# Antibody substitutions against a Pedobacter DUF3168 domain-containing protein

Target: MSYSSIEIVNVLNQTIANSILMSDAQRPNGSIYKDERPTGSVLEDLVILALSFDREDVQQGVLKLNIYVPNLVFPDRPEDKYLPDTVRMLYLSRLANTALGEGEEIWDPSGKFCFEILMDKIEHNEAREHYVSFDIQFYAIN

Starting Fv, numbered sequentially along each chain: VH: QVQLQQPGTELVKPGASVKLSCKASGYTFTDHWMHWVKQRPGQGLEWIGHINPEYDVTNYNEKFKRMATLTVDKSSSTAYMQLSSLTSEDSAVYYCARESKETRNAMAYWGQGTSVTVSS VL: EIQMTQTTSSLSASLGDRVTISCRASQDISRYLNWYQQKPDGTVKLLIYYTSSLQSGVPSRFSGSGSGTDYSLTISNLEQEDIATYFCQQNFEFPLTFGGGTKLEIK

Modelled complex:
């Protein structure tokens, strides 16, 4: 039987939780969420999404990891509230790359699940919240 | 009100182990890291380590890694620190402290501390 | 590891005074610096986080400043309840480290 998208996402969630991405002294200050973070969050939340997925004996597909970073805040210019904090984004991008194998494959403890970062880029949503977005290849062996 | 309840005193023989408790109330236990801090009499503060109660992820000060073990019981909202192979140098007050929600690795709410005395 | 130094181990001051407590880090900590108050009964509370941000419930007579390696806590209009030991703590990298403390006494 193939794994569900929820099962694969849960494995990535635990892999991230056990990594330097969440244990570093300068780690993101938010939580790890599946699909959506709480409306109005101003924290550095991590969101895992399943993008593509097959149901073969050796499953593979792509997951997305979005790391939200609050926009810059200027107390004397409150109207300037949509500027991305690219210095912080760069730091977290590098931390995430270190946590997820430095461009190499990583395996969960069971040896059944493999993840590899394919690419990253800066994106924003319609609310102009900015995030670093990673496309993560996975393999799952039944 | 955030409250962290710790026992007041523990008397322990050299070479033994002790398991200190920190019962949390007034917030969602799994949402915040719990820190542990040592203070010898008349001395400063030393960070021992911290634990994420949601995922059981720990970081330790290397100085304490061989003697301290941090755990949690989610069902009772209680954090634990086990100290093993105790010597007189380990006589101290041990605090638990909940991490700030404003900044990582700042300790916003502290227990009253447990005074551990190691003597024969 | 980052060493935090409070060169003044004790201070005496009068009620109403303005007192400044210094803290130096062994390397740049990018303003990741917190201040704690420990009362004589052992009670500890966070006063200031990220150099200058006031923790909720802390009187506005407490303020913090600094950058790089040099940081300070200022108490204006000193009150009797401010008798305590004050610790700085860096949260820039592990292990988290505290200064040695500055004991504040009145008169």
């Amino acid at each position: 039987m193939s794994y569900s998208s929820i099962e694969i996402v849960n494995v990535l969630n635990q892999t991230i939780a056990n990594s330097i991405l969440m244990s570093d002294a300068q780690r993101p200050n938010g939580s790890i969420y599946k699909d959506e973070r709480p409306t109005g969050s101003v924290l550095e939340d991590l969101v895992i999404l399943a993008l593509s997925f097959d149901r073969e004996d050796v499953q593979q597909g792509v997951l997305k990891l979005n790391i939200y970073v609050p926009n810059l805040v200027f107390p004397d210019r409150p109207e300037d509230k949509y500027l991305p904090d690219t210095v912080r984004m760069l730091y977290l991008s590098r931390l995430a790359n270190t946590a997820l194998g430095e461009g190499e494959e990583i395996w969960d403890p069971s040896g059944k699940f493999c993840f590899e970062i394919l690419m990253d880029k800066i994106e924003h949503n319609e609310a102009r919240e900015h995030y670093v977005s990673f496309d993560i290849q996975f393999y799952a062996i039944n | 009100q955030v409250q962290l309840q710790q026992p007041g005193t523990e008397l322990v023989k050299p070479g033994a182990s002790v398991k200190l408790s920190c019962k949390a109330s007034g917030y969602t236990f799994t949402d915040h890291w719990m820190h542990w801090v040592k203070q010898r009499p008349g001395q400063g503060l030393e960070w021992i380590g911290h634990i994420n109660p949601e995922y059981d992820v720990t970081n330790y000060n290397e100085k304490f890694k061989r003697m301290a073990t941090l755990t949690v019981d989610k069902s009772s909202s209680t954090a634990y620190m086990q100290l093993s192979s105790l010597t007189s140098e380990d006589s101290a007050v041990y605090y638990c402290a909940r991490e700030s929600k404003e900044t990582r690795n700042a300790m916003a709410y502290w227990g009253q501390g447990t005074s551990v005395t190691v003597s024969s | 590891e980052i060493q935090m130094t409070q060169t003044t181990s004790s201070l005496s001051a009068s009620l109403g005074d303005r007192v400044t407590i210094s803290c130096r880090a062994s390397q740049d900590i990018s303003r990741y610096l917190n201040w704690y108050q420990q009362k004589p009964d052992g009670t500890v509370k966070l006063l200031i986080y990220y150099t200058s941000s006031l923790q909720s419930g802390v009187p506005s007579r407490f303020s913090g400043s600094g950058s790089g390696t040099d940081y300070s806590l200022t108490i204006s209009n000193l009150e009797q309840e401010d008798i305590a030991t004050y610790f700085c703590q860096q949260n820039f990298e592990f292990p988290l480290t505290f200064g040695g403390g500055t004991k504040l006494e009145i008169k």

All structures and binding outcomes here are computed predictions, not measurements.

## Heavy W33Y

Problem: What affinity change is expected from heavy W33Y?

Solution: An increase. In CDR-H1, tryptophan only packs against target R27. Tyrosine keeps that contact and hydrogen-bonds to R27 and the target M22 backbone, suggesting that its hydroxyl suits this polar spot. This mutant becomes the parent.

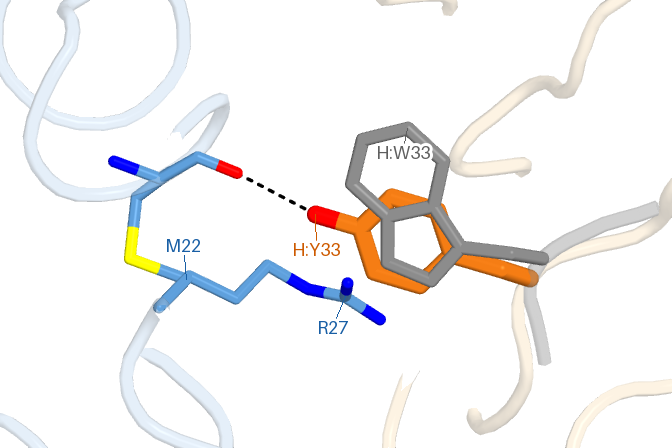
Heavy W33Y beside target M22 and R27, with the old side chain gray, the new one orange and target residues blue. In every panel, a dashed line is a polar contact in that particular model; a bond that most other predictions lack is treated as absent in the text.

## Heavy Y33T + R104Y

Problem: Is heavy Y33T + R104Y predicted to compromise binding?

Solution: Yes, severely. In the parent, both residues contact target R27, and R104 in CDR-H3 forms a salt bridge with target E44. Threonine may be too short to replace Y33, but the mutant cannot be placed reliably, so the cause is uncertain. The parent stays.

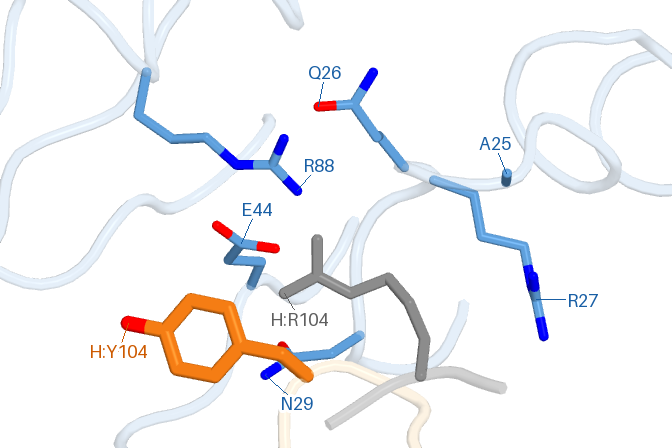
Heavy R104Y with target Q26, R27, E44 and R88.

## Heavy Y55G + light F94Y

Problem: Does heavy Y55G + light F94Y make the modelled binder stickier?

Solution: No, far less sticky. Heavy Y55 in CDR-H2 hydrogen-bonds to target N13 and packs against N13, A17 and I32; glycine gives all this up. Light Y94 adds hydrogen bonds to target R27 and the S23 backbone, but the lost ring probably outweighs them. Neither substitution is kept.

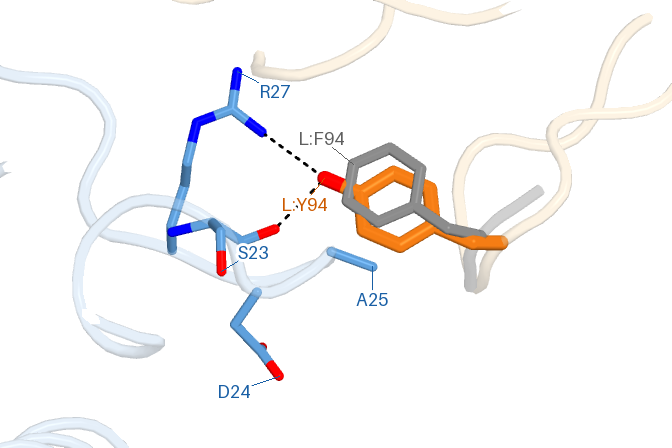
Light F94Y with target S23, D24, A25 and R27.

## Light F92K

Problem: What is the predicted effect of light F92K on binding?

Solution: None. This CDR-L3 position hydrogen-bonds to target Q26 through its backbone, which lysine does just as phenylalanine does. The side chain appears to matter little, and the parent keeps F92.

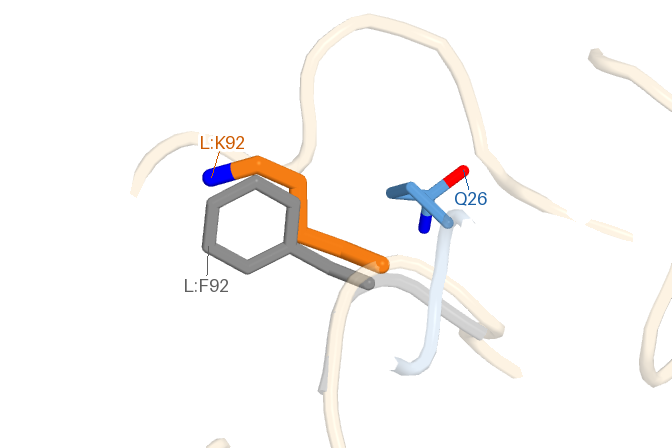
Light F92K beside target Q26.

## Heavy R104I + light S30D

Problem: How is affinity expected to change with heavy R104I + light S30D?

Solution: It rises. Heavy R104 pairs with target E44 and bonds to the R27 backbone, but lies near the positive R88. Isoleucine gives up those bonds and packs against target Q26, R27 and N29, plausibly relieving repulsion. Light position 30 makes no lasting contact either way, and its share is unknown. Both substitutions enter the parent.

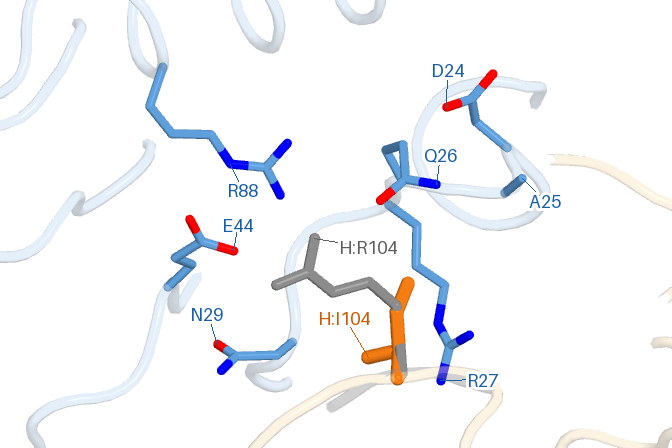
Heavy R104I with target Q26, R27, N29, E44 and R88.

## Heavy V57A + light S52N

Problem: Does heavy V57A + light S52N compromise predicted binding?

Solution: Yes, it weakens. Heavy position 57 only grazes target A17 and N18 with either side chain, and light position 52 has no stable contact. The contacts do not explain the decline. The parent is unchanged.

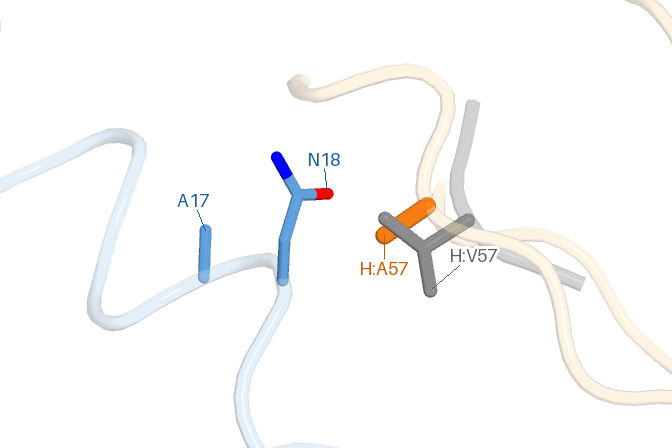
Heavy V57A near target A17 and N18.

## Heavy V57A + S100D + light F94K

Problem: Is the heavy V57A + S100D + light F94K mutant predicted to be stickier?

Solution: Yes, stickier. Light K94 preserves phenylalanine's packing on target A25 and adds a hydrogen bond to the S23 backbone. Heavy A57 remains marginal and D100 makes no persistent contact, while heavy Y55 gains target Q14 and heavy N59 gains S23. This comparison cannot divide the credit. All three substitutions carry forward.

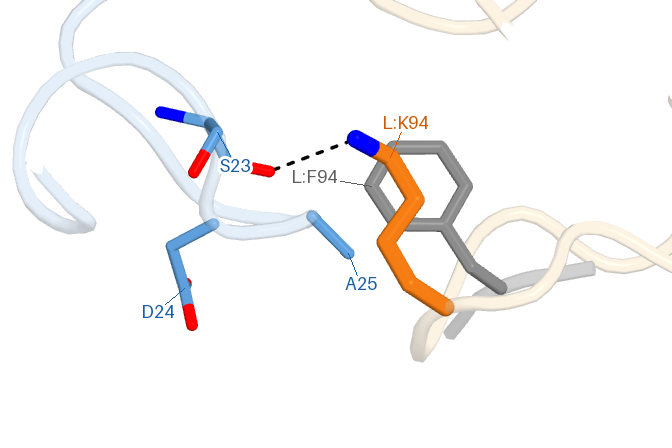
Light F94K with target S23, D24 and A25.

## Heavy N52D + A57V + light E93D

Problem: What verdict describes the predicted binding consequence of heavy N52D + A57V + light E93D?

Solution: Decline. Heavy V57 now packs on target N18, heavy position 52 still lacks a stable contact, and light position 93 still just brushes target A25. The effect may be indirect, since heavy Y33 loses its hydrogen bond to target R27 and heavy Y55 its bond to Q14. The parent stays.

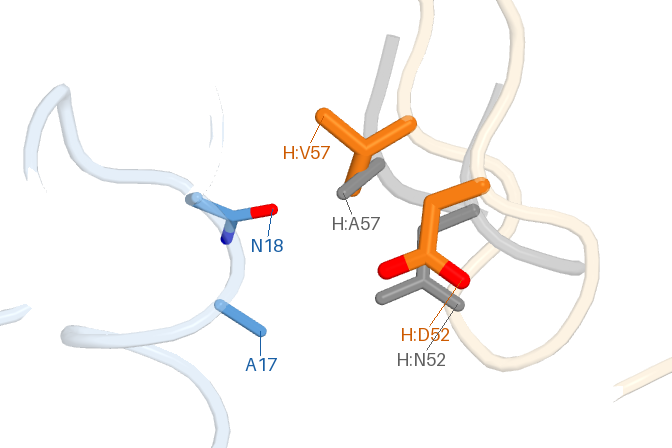
Heavy A57V and N52D with target A17 and N18.

## Heavy K101G + light N91S

Problem: What is the expected affinity change for heavy K101G + light N91S?

Solution: A large decrease. Heavy K101 hydrogen-bonds to target N29 and S31 and packs on L43, while light N91 bonds to target Q26 through its backbone. Glycine removes a long side chain and may loosen CDR-H3, though no dependable pose emerges to check this. Both substitutions are dropped.

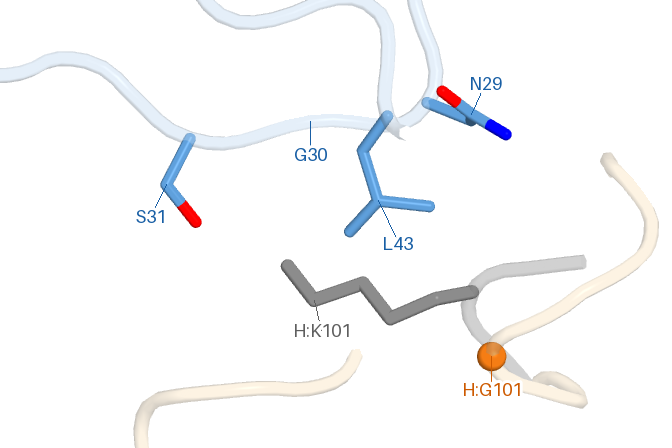
Heavy K101G, overlaid on the parent's pose, with target N29, S31 and L43.

## Light K94F

Problem: Is binding expected to suffer with light K94F?

Solution: Yes. Phenylalanine still packs on target A25 but cannot bond to the S23 backbone, and heavy Y55 loses its hold on target Q14. This single reversion supports lysine's part in the earlier gain, so the parent retains K94.

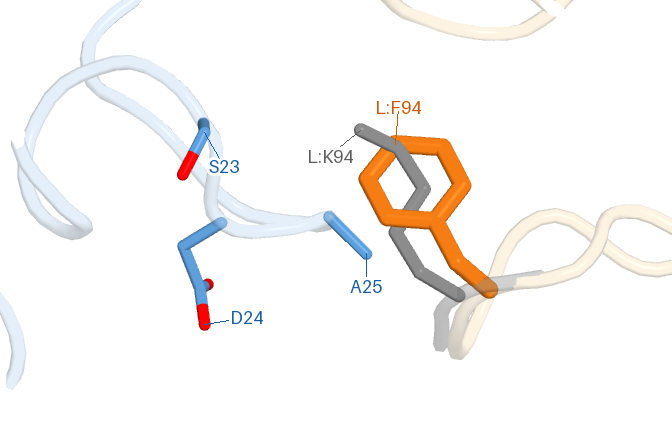
Light K94F beside target S23, D24 and A25.

## Heavy Y55E + A57R + light Y32R

Problem: Does heavy Y55E + A57R + light Y32R make the binder stickier in the model?

Solution: No, much less sticky. Heavy E55 loses nearly all of tyrosine's contacts, which a new bond from heavy R57 to the target A17 backbone apparently cannot offset. Light R32 keeps tyrosine's bond and packing with target Q26 but brings positive charge near R88. None is kept.

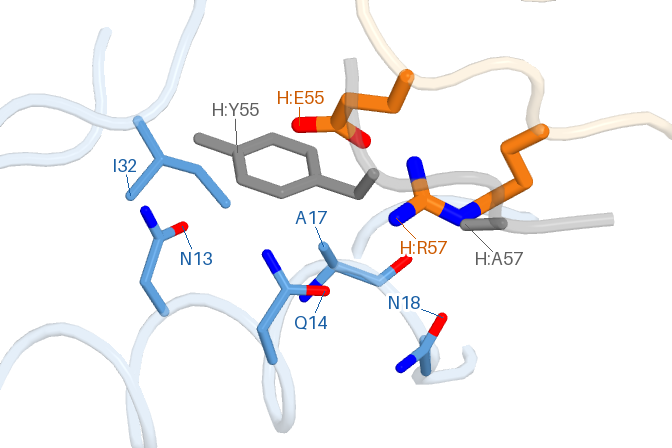
Heavy Y55E and A57R with target N13, Q14, A17, N18 and I32.

## Heavy Y55K + N105R

Problem: What is predicted for binding with heavy Y55K + N105R?

Solution: Decline, and a steep one. Heavy K55 keeps the hydrogen bonds to target N13 and Q14 but packs only on A17. Heavy R105 keeps asparagine's bond to the target A25 backbone and adds contacts with Q26 and R27, yet approaches R88. The pose moves, perhaps through lost packing and charge repulsion. The parent stands.

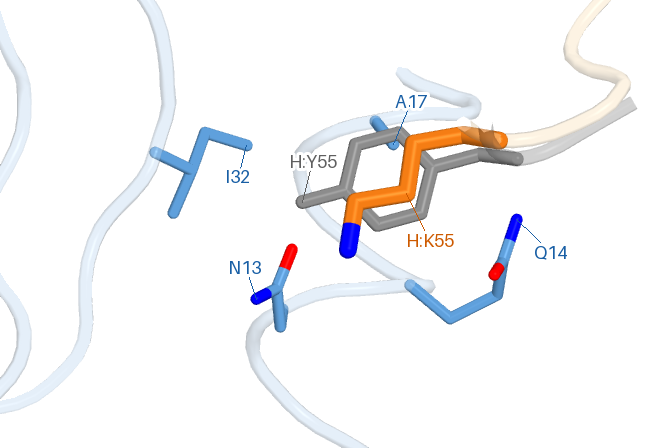
Heavy Y55K with target N13, Q14, A17 and I32.

## Heavy N59V + K101H + I104E

Problem: What affinity change is predicted for heavy N59V + K101H + I104E?

Solution: A large drop. The replaced residues contact target S23, the N29/S31/L43 patch and R27/N29, respectively. Histidine may lack lysine's reach, and glutamate could be repelled by target E44, but without a trustworthy pose these are guesses. The parent is retained.

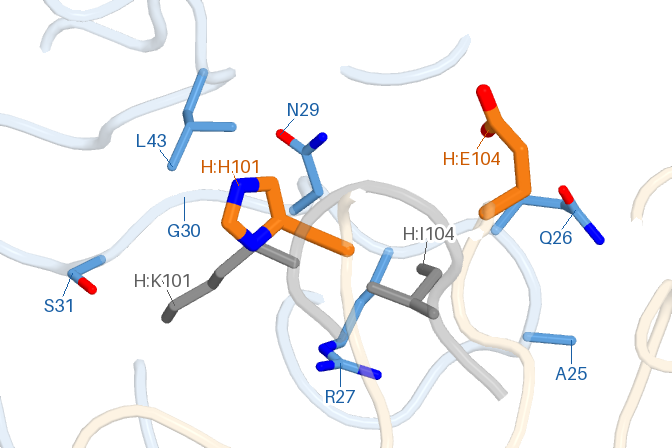
Heavy K101H and I104E, overlaid on the parent's pose, with target R27, N29, S31 and L43.

## Heavy A57G + N59S + light K94L

Problem: Is heavy A57G + N59S + light K94L predicted to compromise binding?

Solution: Yes. Light L94 packs on target A25 but, like phenylalanine, cannot bond to the S23 backbone. The shorter heavy S59 scarcely reaches S23, and heavy G57 remains peripheral. Losing both holds on S23 is a likely cause. The parent stays.

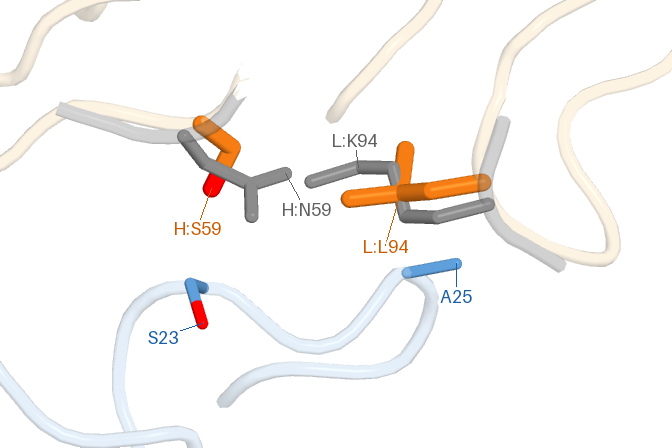
Light K94L and heavy N59S with target S23 and A25.

## The final design

The best design carries heavy W33Y + V57A + S100D + R104I + light S30D + F94K. It has a confidently modelled interface and is predicted to bind far better than the starting antibody.

Final sequence: VH: QVQLQQPGTELVKPGASVKLSCKASGYTFTDHYMHWVKQRPGQGLEWIGHINPEYDATNYNEKFKRMATLTVDKSSSTAYMQLSSLTSEDSAVYYCAREDKETINAMAYWGQGTSVTVSS VL: EIQMTQTTSSLSASLGDRVTISCRASQDIDRYLNWYQQKPDGTVKLLIYYTSSLQSGVPSRFSGSGSGTDYSLTISNLEQEDIATYFCQQNFEKPLTFGGGTKLEIK

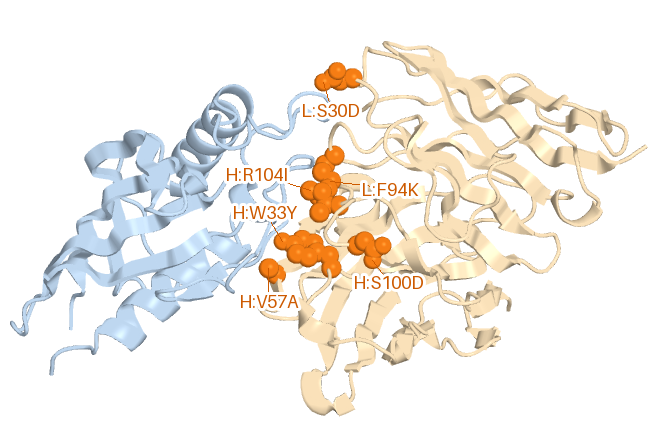
The final complex, with the target pale blue, the binder pale orange and side chains that differ from the start as orange spheres.

## What the predictions favor

The interface centers on the target's D24–S31 loop. At target R27, the predictions favor heavy Y33 for packing and hydrogen bonding, heavy E99 for a salt bridge and heavy I104 for uncharged packing. Light Y32 and the backbones of light N91 and F92 hold target Q26, and heavy N105 bonds to the A25 backbone. Light position 94 favors lysine, which bonds to the target S23 backbone, over phenylalanine or leucine.

On the flanks, the predictions favor heavy Y55, whose ring and hydroxyl engage the target's N13–A17 helical face and I32, and the long heavy K101 against S31 and L43. Every mutant replacing either fares far worse, although each carries other substitutions too. Avoid losing these side chains, weakening the hold on target S23 or bringing positive charge near target R88.